# Interface substitutions in a minibinder against a DNA repair methyltransferase

The target was methylated-DNA--[protein]-cysteine S-methyltransferase from the Parcubacteria group.

Target sequence: MDKDKNFFQKVYEVVKKIPAGKVATYQQVATIVSTPRAAQAVGWALRALSENQLAVVPWQRVINSKGMISIENLKAPKEYQAKLLKDEGVEVRLVENNYFIDLKKYLWDPHTN

Starting binder sequence: MSEKRKEEIRKQAEMMFSIFMKARPNASLKTVLDDIEEIYGRRFNAEELKFMKEVVADLYNNQ

A model of the two together, with the target as the first chain:
Amino acid sequence: MDKDKNFFQKVYEVVKKIPAGKVATYQQVATIVSTPRAAQAVGWALRALSENQLAVVPWQRVINSKGMISIENLKAPKEYQAKLLKDEGVEVRLVENNYFIDLKKYLWDPHTN
Amino acid sequence: MSEKRKEEIRKQAEMMFSIFMKARPNASLKTVLDDIEEIYGRRFNAEELKFMKEVVADLYNNQ
């Protein structure tokens, strides 16, 4: 958590703080890392995760501002992200081939940890 | 099933197996195969799913 860490590493540190059973949006993560116009770059950071990093960074907990799983960030099928969230107790709805999470219920509040 | 399709499925199986075992190194073979069916059961026909499961089982037993 030092001033010399690059943007991608700051994103990964924030994402690691999202509790199991909660989600964050790309915009929320961008805001927390003090780069609020960088929601797209948060997506690029998550796409850049190596297979080793996929095991320890809970990338599955980041979705878009519509509460939807974004397939642009996955090497694996969107069903994998949906499965990981369901395994954490998150309700996931399939609507017209897109997976949605109710942000009113599951959005992380970083002030409560 | 064509050899090209088998190779596509094999590559997908190798990638997903690597991800699964890094995320859950103590998962049983049954757990891994159940996950494969949940993720690919609507994407693959029965022959393709059977082949993917066979590849994954081989990877598991040879790790």

All structures and effects described here were predicted computationally, and binding was never measured.

## 1. Met16Ser and Ile19Phe

Together, Met16Ser and Ile19Phe in binder helix 1 had a strongly negative predicted effect, so the starting design remained the parent. Met16 had rested against target Ala76, Pro77 and Tyr80, and Ile19 against Leu54 and Tyr80. The variant could not be placed reliably on the target. Serine may have removed nonpolar packing, or phenylalanine may have crowded it.

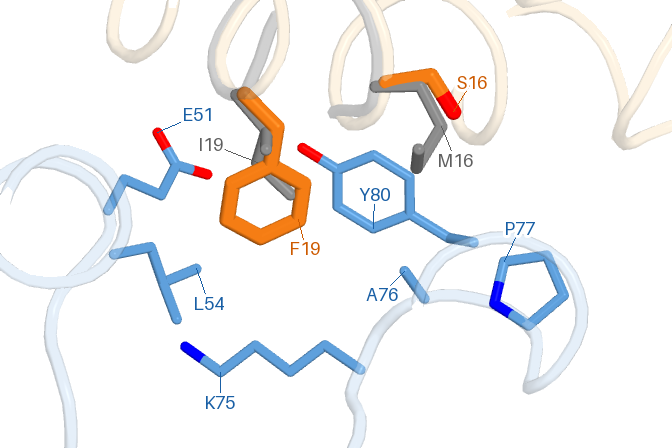
Met16Ser and Ile19Phe are overlaid on the parent's pose, with old side chains gray, new ones orange and target residues, including Leu54, Pro77 and Tyr80, blue. Only one of the repeated predictions is pictured each time, with dashes for its possible hydrogen bonds; only those that persist from model to model count as bonds in the text.

## 2. Arg43Tyr

The predicted effect of Arg43Tyr, in helix 2, was strongly negative. The arginine had lain against target Pro77 and formed a salt bridge with Glu79, whereas the tyrosine design had no dependable binding geometry. A neutral ring cannot replace that charge pair, which probably contributed to the decline.

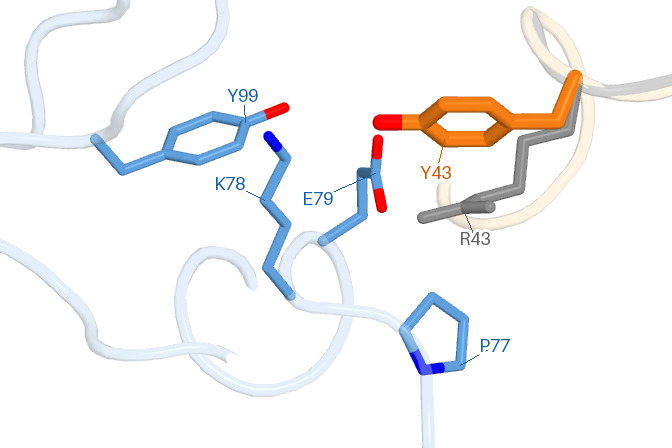
Arg43Tyr is overlaid on the parent's pose near target Pro77 and Glu79.

## 3. Met16Val and Lys22Asn

Combining Met16Val with Lys22Asn gave a strongly negative predicted effect and left the binder's position uncertain. Lys22, in helix 1, had contacted target Asn52 and paired with Glu51. Asparagine lacks lysine's charge and reach, while valine is shorter than methionine and less suited to a helix, so either could have been responsible.

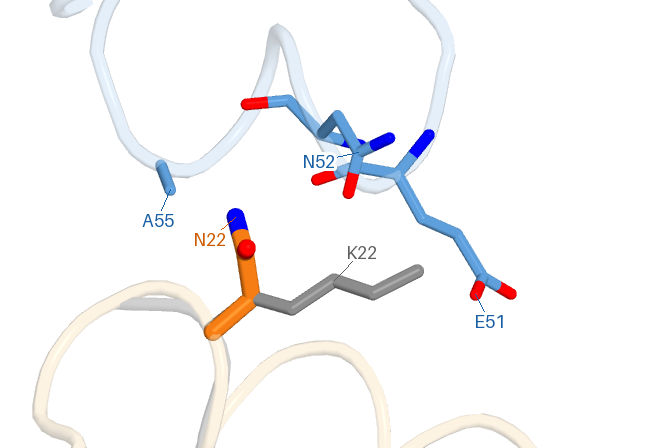
Lys22Asn is superimposed on the parent's pose beside target Glu51, Asn52 and Ala55.

## 4. Asp35Lys and Ile39Lys

For Asp35Lys with Ile39Lys, both in helix 2, the predicted effect was strongly negative. Asp35 had formed a salt bridge with target Lys83, and Ile39 had nestled among target Glu79, Tyr80 and Lys83. No reliable complex emerged, plausibly because the substitutions brought positive charges near Lys83 while removing an ion pair and nonpolar packing.

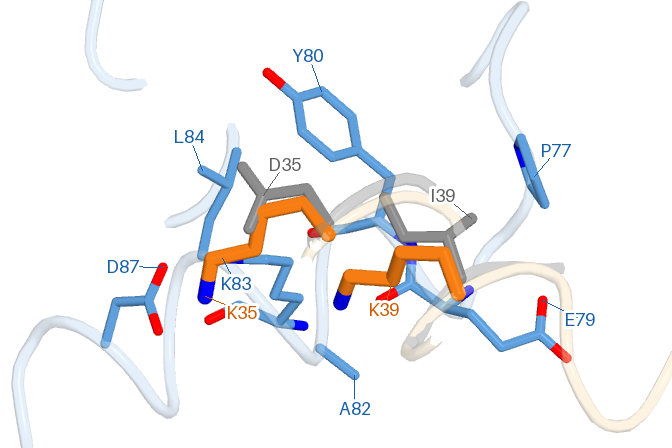
Asp35Lys and Ile39Lys are overlaid on the parent's pose near target Glu79, Tyr80 and Lys83.

## 5. Lys22Asn and Ile39Gln

Lys22Asn and Ile39Gln jointly had a large negative predicted effect. The new contacts could not be assigned with confidence. Possible causes were loss of the salt bridge to target Glu51 and a polar amide beside the ring of target Tyr80, but this design did not separate them.

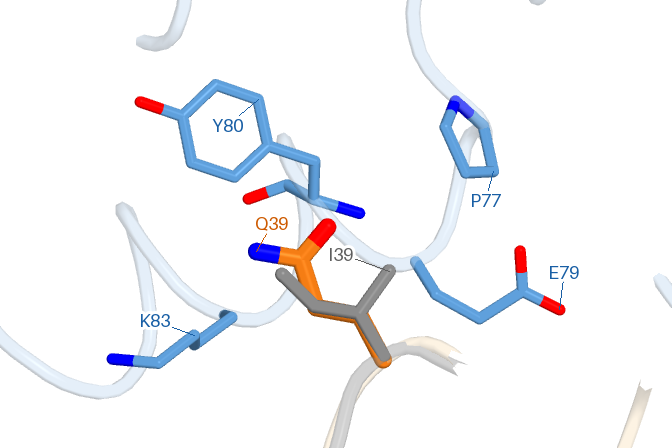
Ile39Gln is shown on the parent's pose with target Glu79, Tyr80 and Lys83.

## 6. Gln12Phe and Ile39Tyr

Pairing Gln12Phe with Ile39Tyr was strongly negative in its predicted effect. Gln12, in helix 1, had only grazed target Pro77, whereas Ile39 had been well embedded in the interface. The variant's placement was unresolved. Tyrosine may have been too bulky, although a cost from phenylalanine could not be excluded.

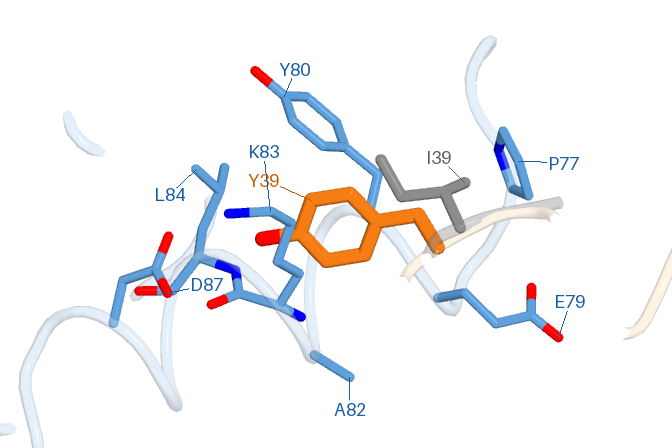
Ile39Tyr is overlaid on the parent's pose near target Glu79, Tyr80 and Lys83.

## 7. Asp35Trp

Asp35Trp had a negative predicted effect. It replaced the acidic partner of target Lys83 with a large neutral ring, and the modelled complex became unreliable. This suggested that extra nonpolar surface was a poor substitute for charge complementarity here.

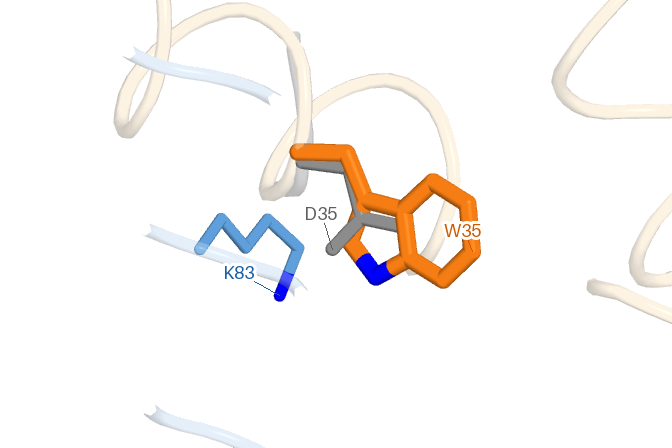
Asp35Trp is shown beside target Lys83.

## 8. Met15Ala

The predicted effect of Met15Ala, in helix 1, was neutral, and the parent was retained. Methionine had leaned on target Lys75, while alanine only brushed target Glu51. Elsewhere, binder Ile39 gained contact with target Pro77. The packing against Lys75 therefore appeared dispensable.

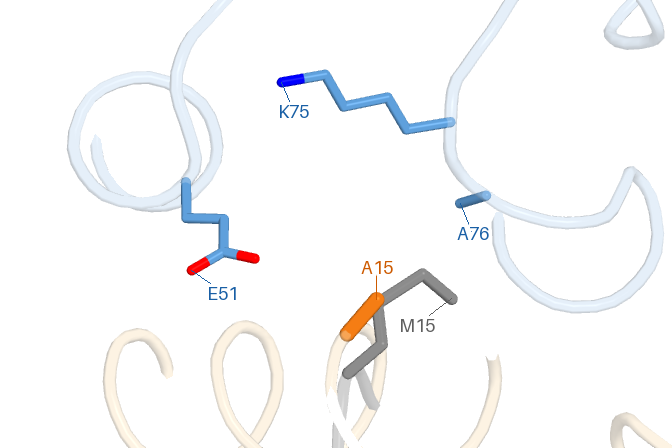
Met15Ala is shown with target Glu51, Lys75 and Ala76.

## 9. Glu38His

In helix 2, Glu38His produced a strongly negative predicted effect. Glutamate had lain against target Lys83, and no trustworthy arrangement was found with histidine. An acid probably suited the neighborhood of target Lys83 and Lys86, though the parent's contacts did not explain so large a decline.

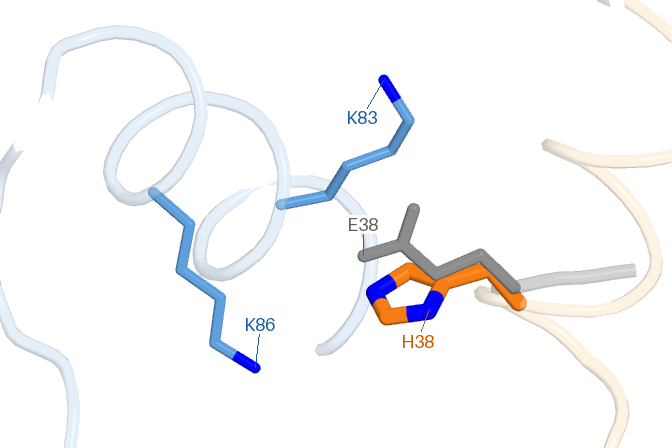
Glu38His is shown near target Lys83 and Lys86.

## 10. Met16Phe and Lys22Arg

With Met16Phe and Lys22Arg, the predicted effect was negative, and the binder's orientation was uncertain. Arginine preserved the charge near target Glu51, and phenylalanine preserved nonpolar character near target Tyr80. Altered shape at one or both positions was thus a plausible cause.

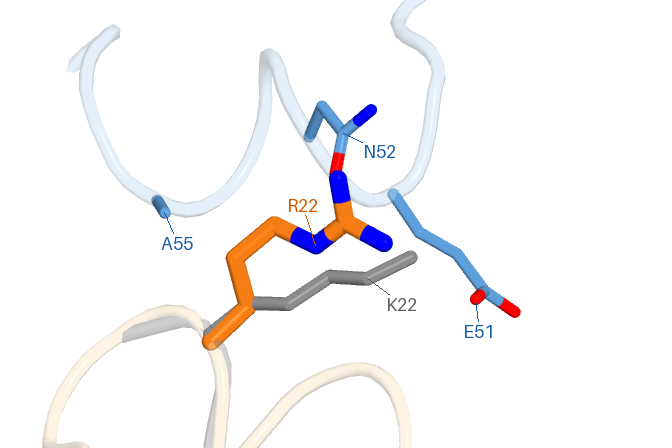
Lys22Arg is overlaid on the parent's pose near target Glu51, Asn52 and Ala55.

## 11. Phe20Met and Tyr40Leu

Phe20Met in helix 1 and Tyr40Leu in helix 2 together had a strongly negative predicted effect. Phe20 had contacted target Tyr80, and Tyr40 target Pro77, but the variant lacked a well-defined interface. Aromatic rings pack favorably against proline, so losing Tyr40 may have mattered, although neither substitution was tested alone.

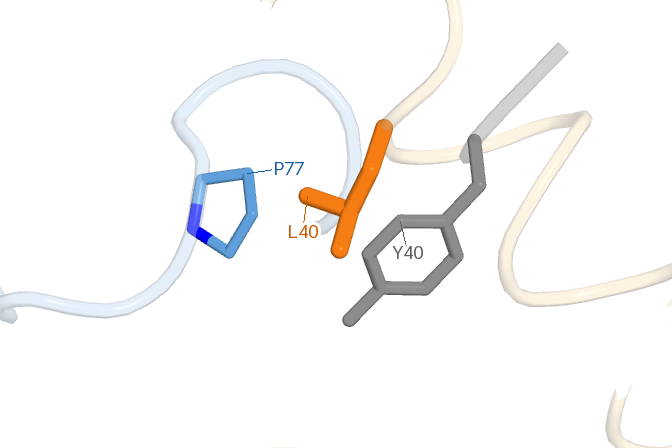
Tyr40Leu is shown beside target Pro77.

## 12. Ser18Lys and Lys22Arg

Ser18Lys with Lys22Arg, both in helix 1, had an essentially neutral predicted effect and was not adopted. Ser18's hydrogen bond to target Glu51 gave way to a glancing lysine contact. Arg22 lost the salt bridge to Glu51 but stayed against target Asn52 and hydrogen-bonded to it, perhaps offsetting the losses.

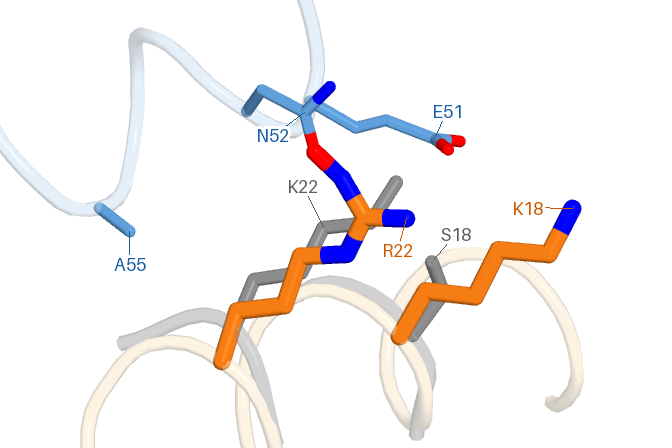
Ser18Lys and Lys22Arg are shown with target Glu51, Asn52 and Ala55.

## 13. Ala23Arg

Ala23Arg, in helix 1, had a strongly positive predicted effect, and this design became the parent. Alanine had made no consistent target contact. Arginine hydrogen-bonded to target Gln60 and the Leu54 backbone, and lay against Ala55 and Leu84. Its long aliphatic stem and hydrogen-donating tip apparently suited a partly polar site beyond alanine's reach.

Elsewhere, binder Glu38 gained a salt bridge with target Lys86. Binder Met15 also came to rest against target Glu51, while binder Lys22 lost its packing there.

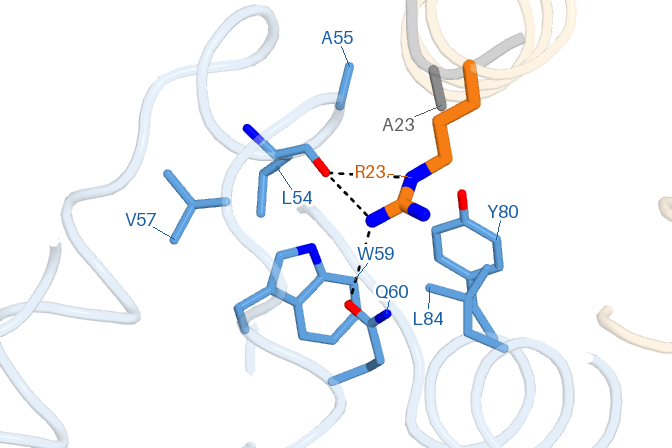
Ala23Arg is shown among target Leu54, Ala55, Gln60 and Leu84.

## 14. Ser18Arg and Ile19Leu

Adding Ser18Arg and Ile19Leu gave a positive predicted effect, and both were carried forward. In this parent Ser18 had only skimmed target Glu51, whereas Arg18 formed a salt bridge with it. Leu19 kept isoleucine's contacts with target Leu54 and Tyr80 and also reached Glu51, against which binder Met15 no longer packed. The gain could have come from the ion pair, the reshaped packing or both.

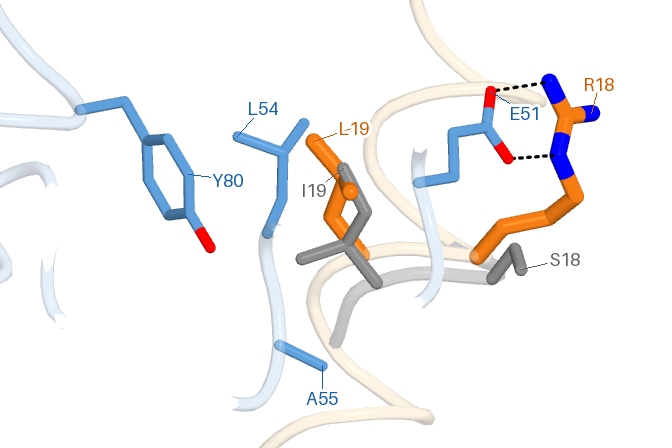
Ser18Arg and Ile19Leu are shown with target Glu51, Leu54 and Tyr80.

## 15. Phe20Leu

The predicted effect of Phe20Leu was positive, making this design the next parent. Phenylalanine had packed against target Tyr80, while leucine made only marginal contact with target Tyr80 and Lys83. These contacts did not explain the gain, though a smaller side chain may have eased crowding.

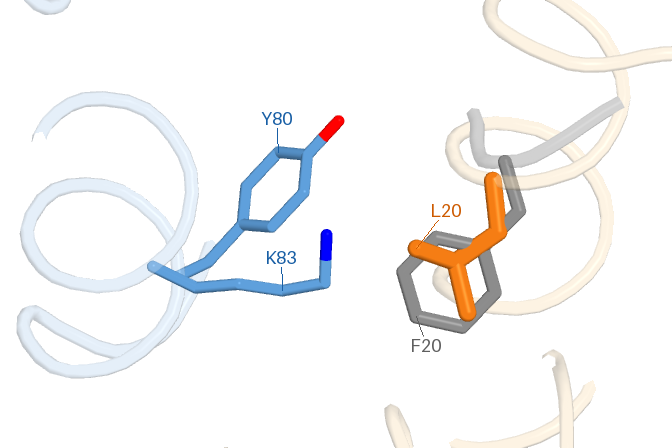
Phe20Leu is shown near target Tyr80 and Lys83.

## 16. Ile39Lys

On its own, Ile39Lys had a strongly negative predicted effect and was not kept. Isoleucine had fitted among target Pro77, Glu79, Tyr80 and Lys83, and with lysine the binder had no reliable placement. Burying a charge there was probably costly. A preference for a compact nonpolar residue also fitted designs 4, 5 and 6.

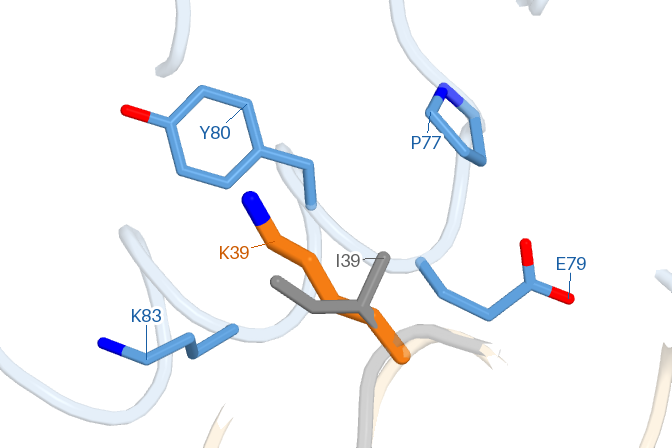
Ile39Lys is overlaid on the parent's pose among target Pro77, Glu79, Tyr80 and Lys83.

## 17. Met16Ala

Met16Ala had a negative predicted effect, leaving the parent unchanged. Methionine had contacted target Tyr80, whereas alanine made no persistent contact, presumably because it was too short. The declines with serine, valine and phenylalanine were compatible with a need for a long, flexible nonpolar chain, although each involved a second substitution.

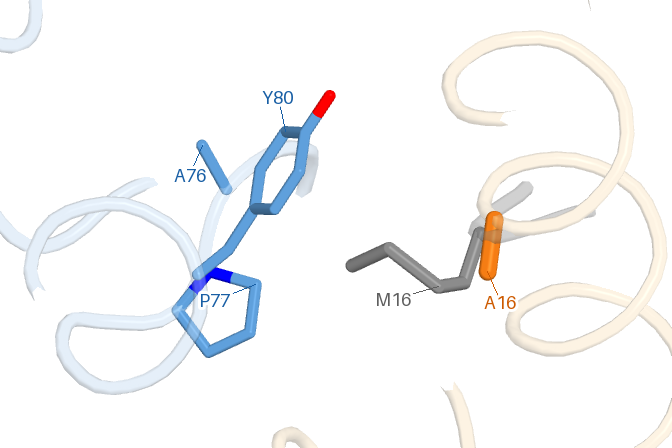
Met16Ala is shown with target Ala76, Pro77 and Tyr80.

## Final design and target preferences

Design 15 was the best overall and ranked far above the start in the predictions. It carried Ser18Arg, Ile19Leu, Phe20Leu and Ala23Arg, and its interface was modelled with confidence.

Final binder sequence: MSEKRKEEIRKQAEMMFRLLMKRRPNASLKTVLDDIEEIYGRRFNAEELKFMKEVVADLYNNQ

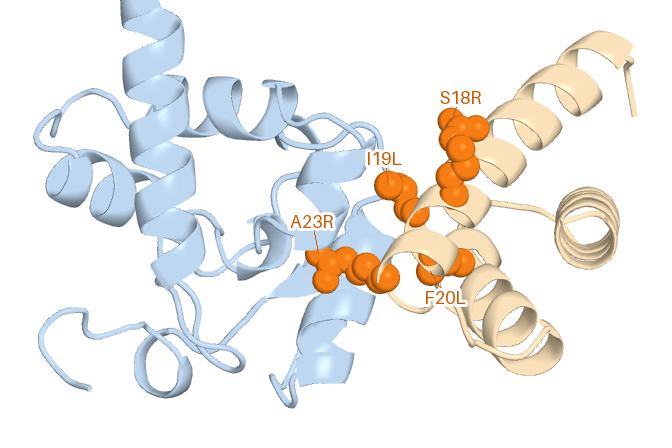
The final complex is shown with the target pale blue, the binder pale orange and the substituted side chains as orange spheres.

The predictions favored aliphatic packing around target Tyr80, supplied by binder Met16, Leu19 and Ile39, with leucine preferred over phenylalanine at position 20. Binder Tyr40 added an aromatic contact with target Pro77. The largest gain came from a long hydrogen-bond donor, Arg23, reaching target Gln60 and the Leu54 backbone.

Around this core, the favored design matched the target's charges: binder Arg18 and Arg43 paired with target Glu51 and Glu79, and binder Asp35 and Glu38 with target Lys83 and Lys86. Binder Lys22 hydrogen-bonded to target Asn52, and binder Arg42, which was never varied, contacted target Leu94 and Asn97.

Position 15 tolerated alanine in the starting design. The predictions argued against shortening Met16, replacing the charged residues at 35, 38 or 43, and placing lysine at 39. Paired substitutions also suggested, less firmly, avoiding polar or bulky residues at 39, asparagine at 22 and loss of the ring at 40.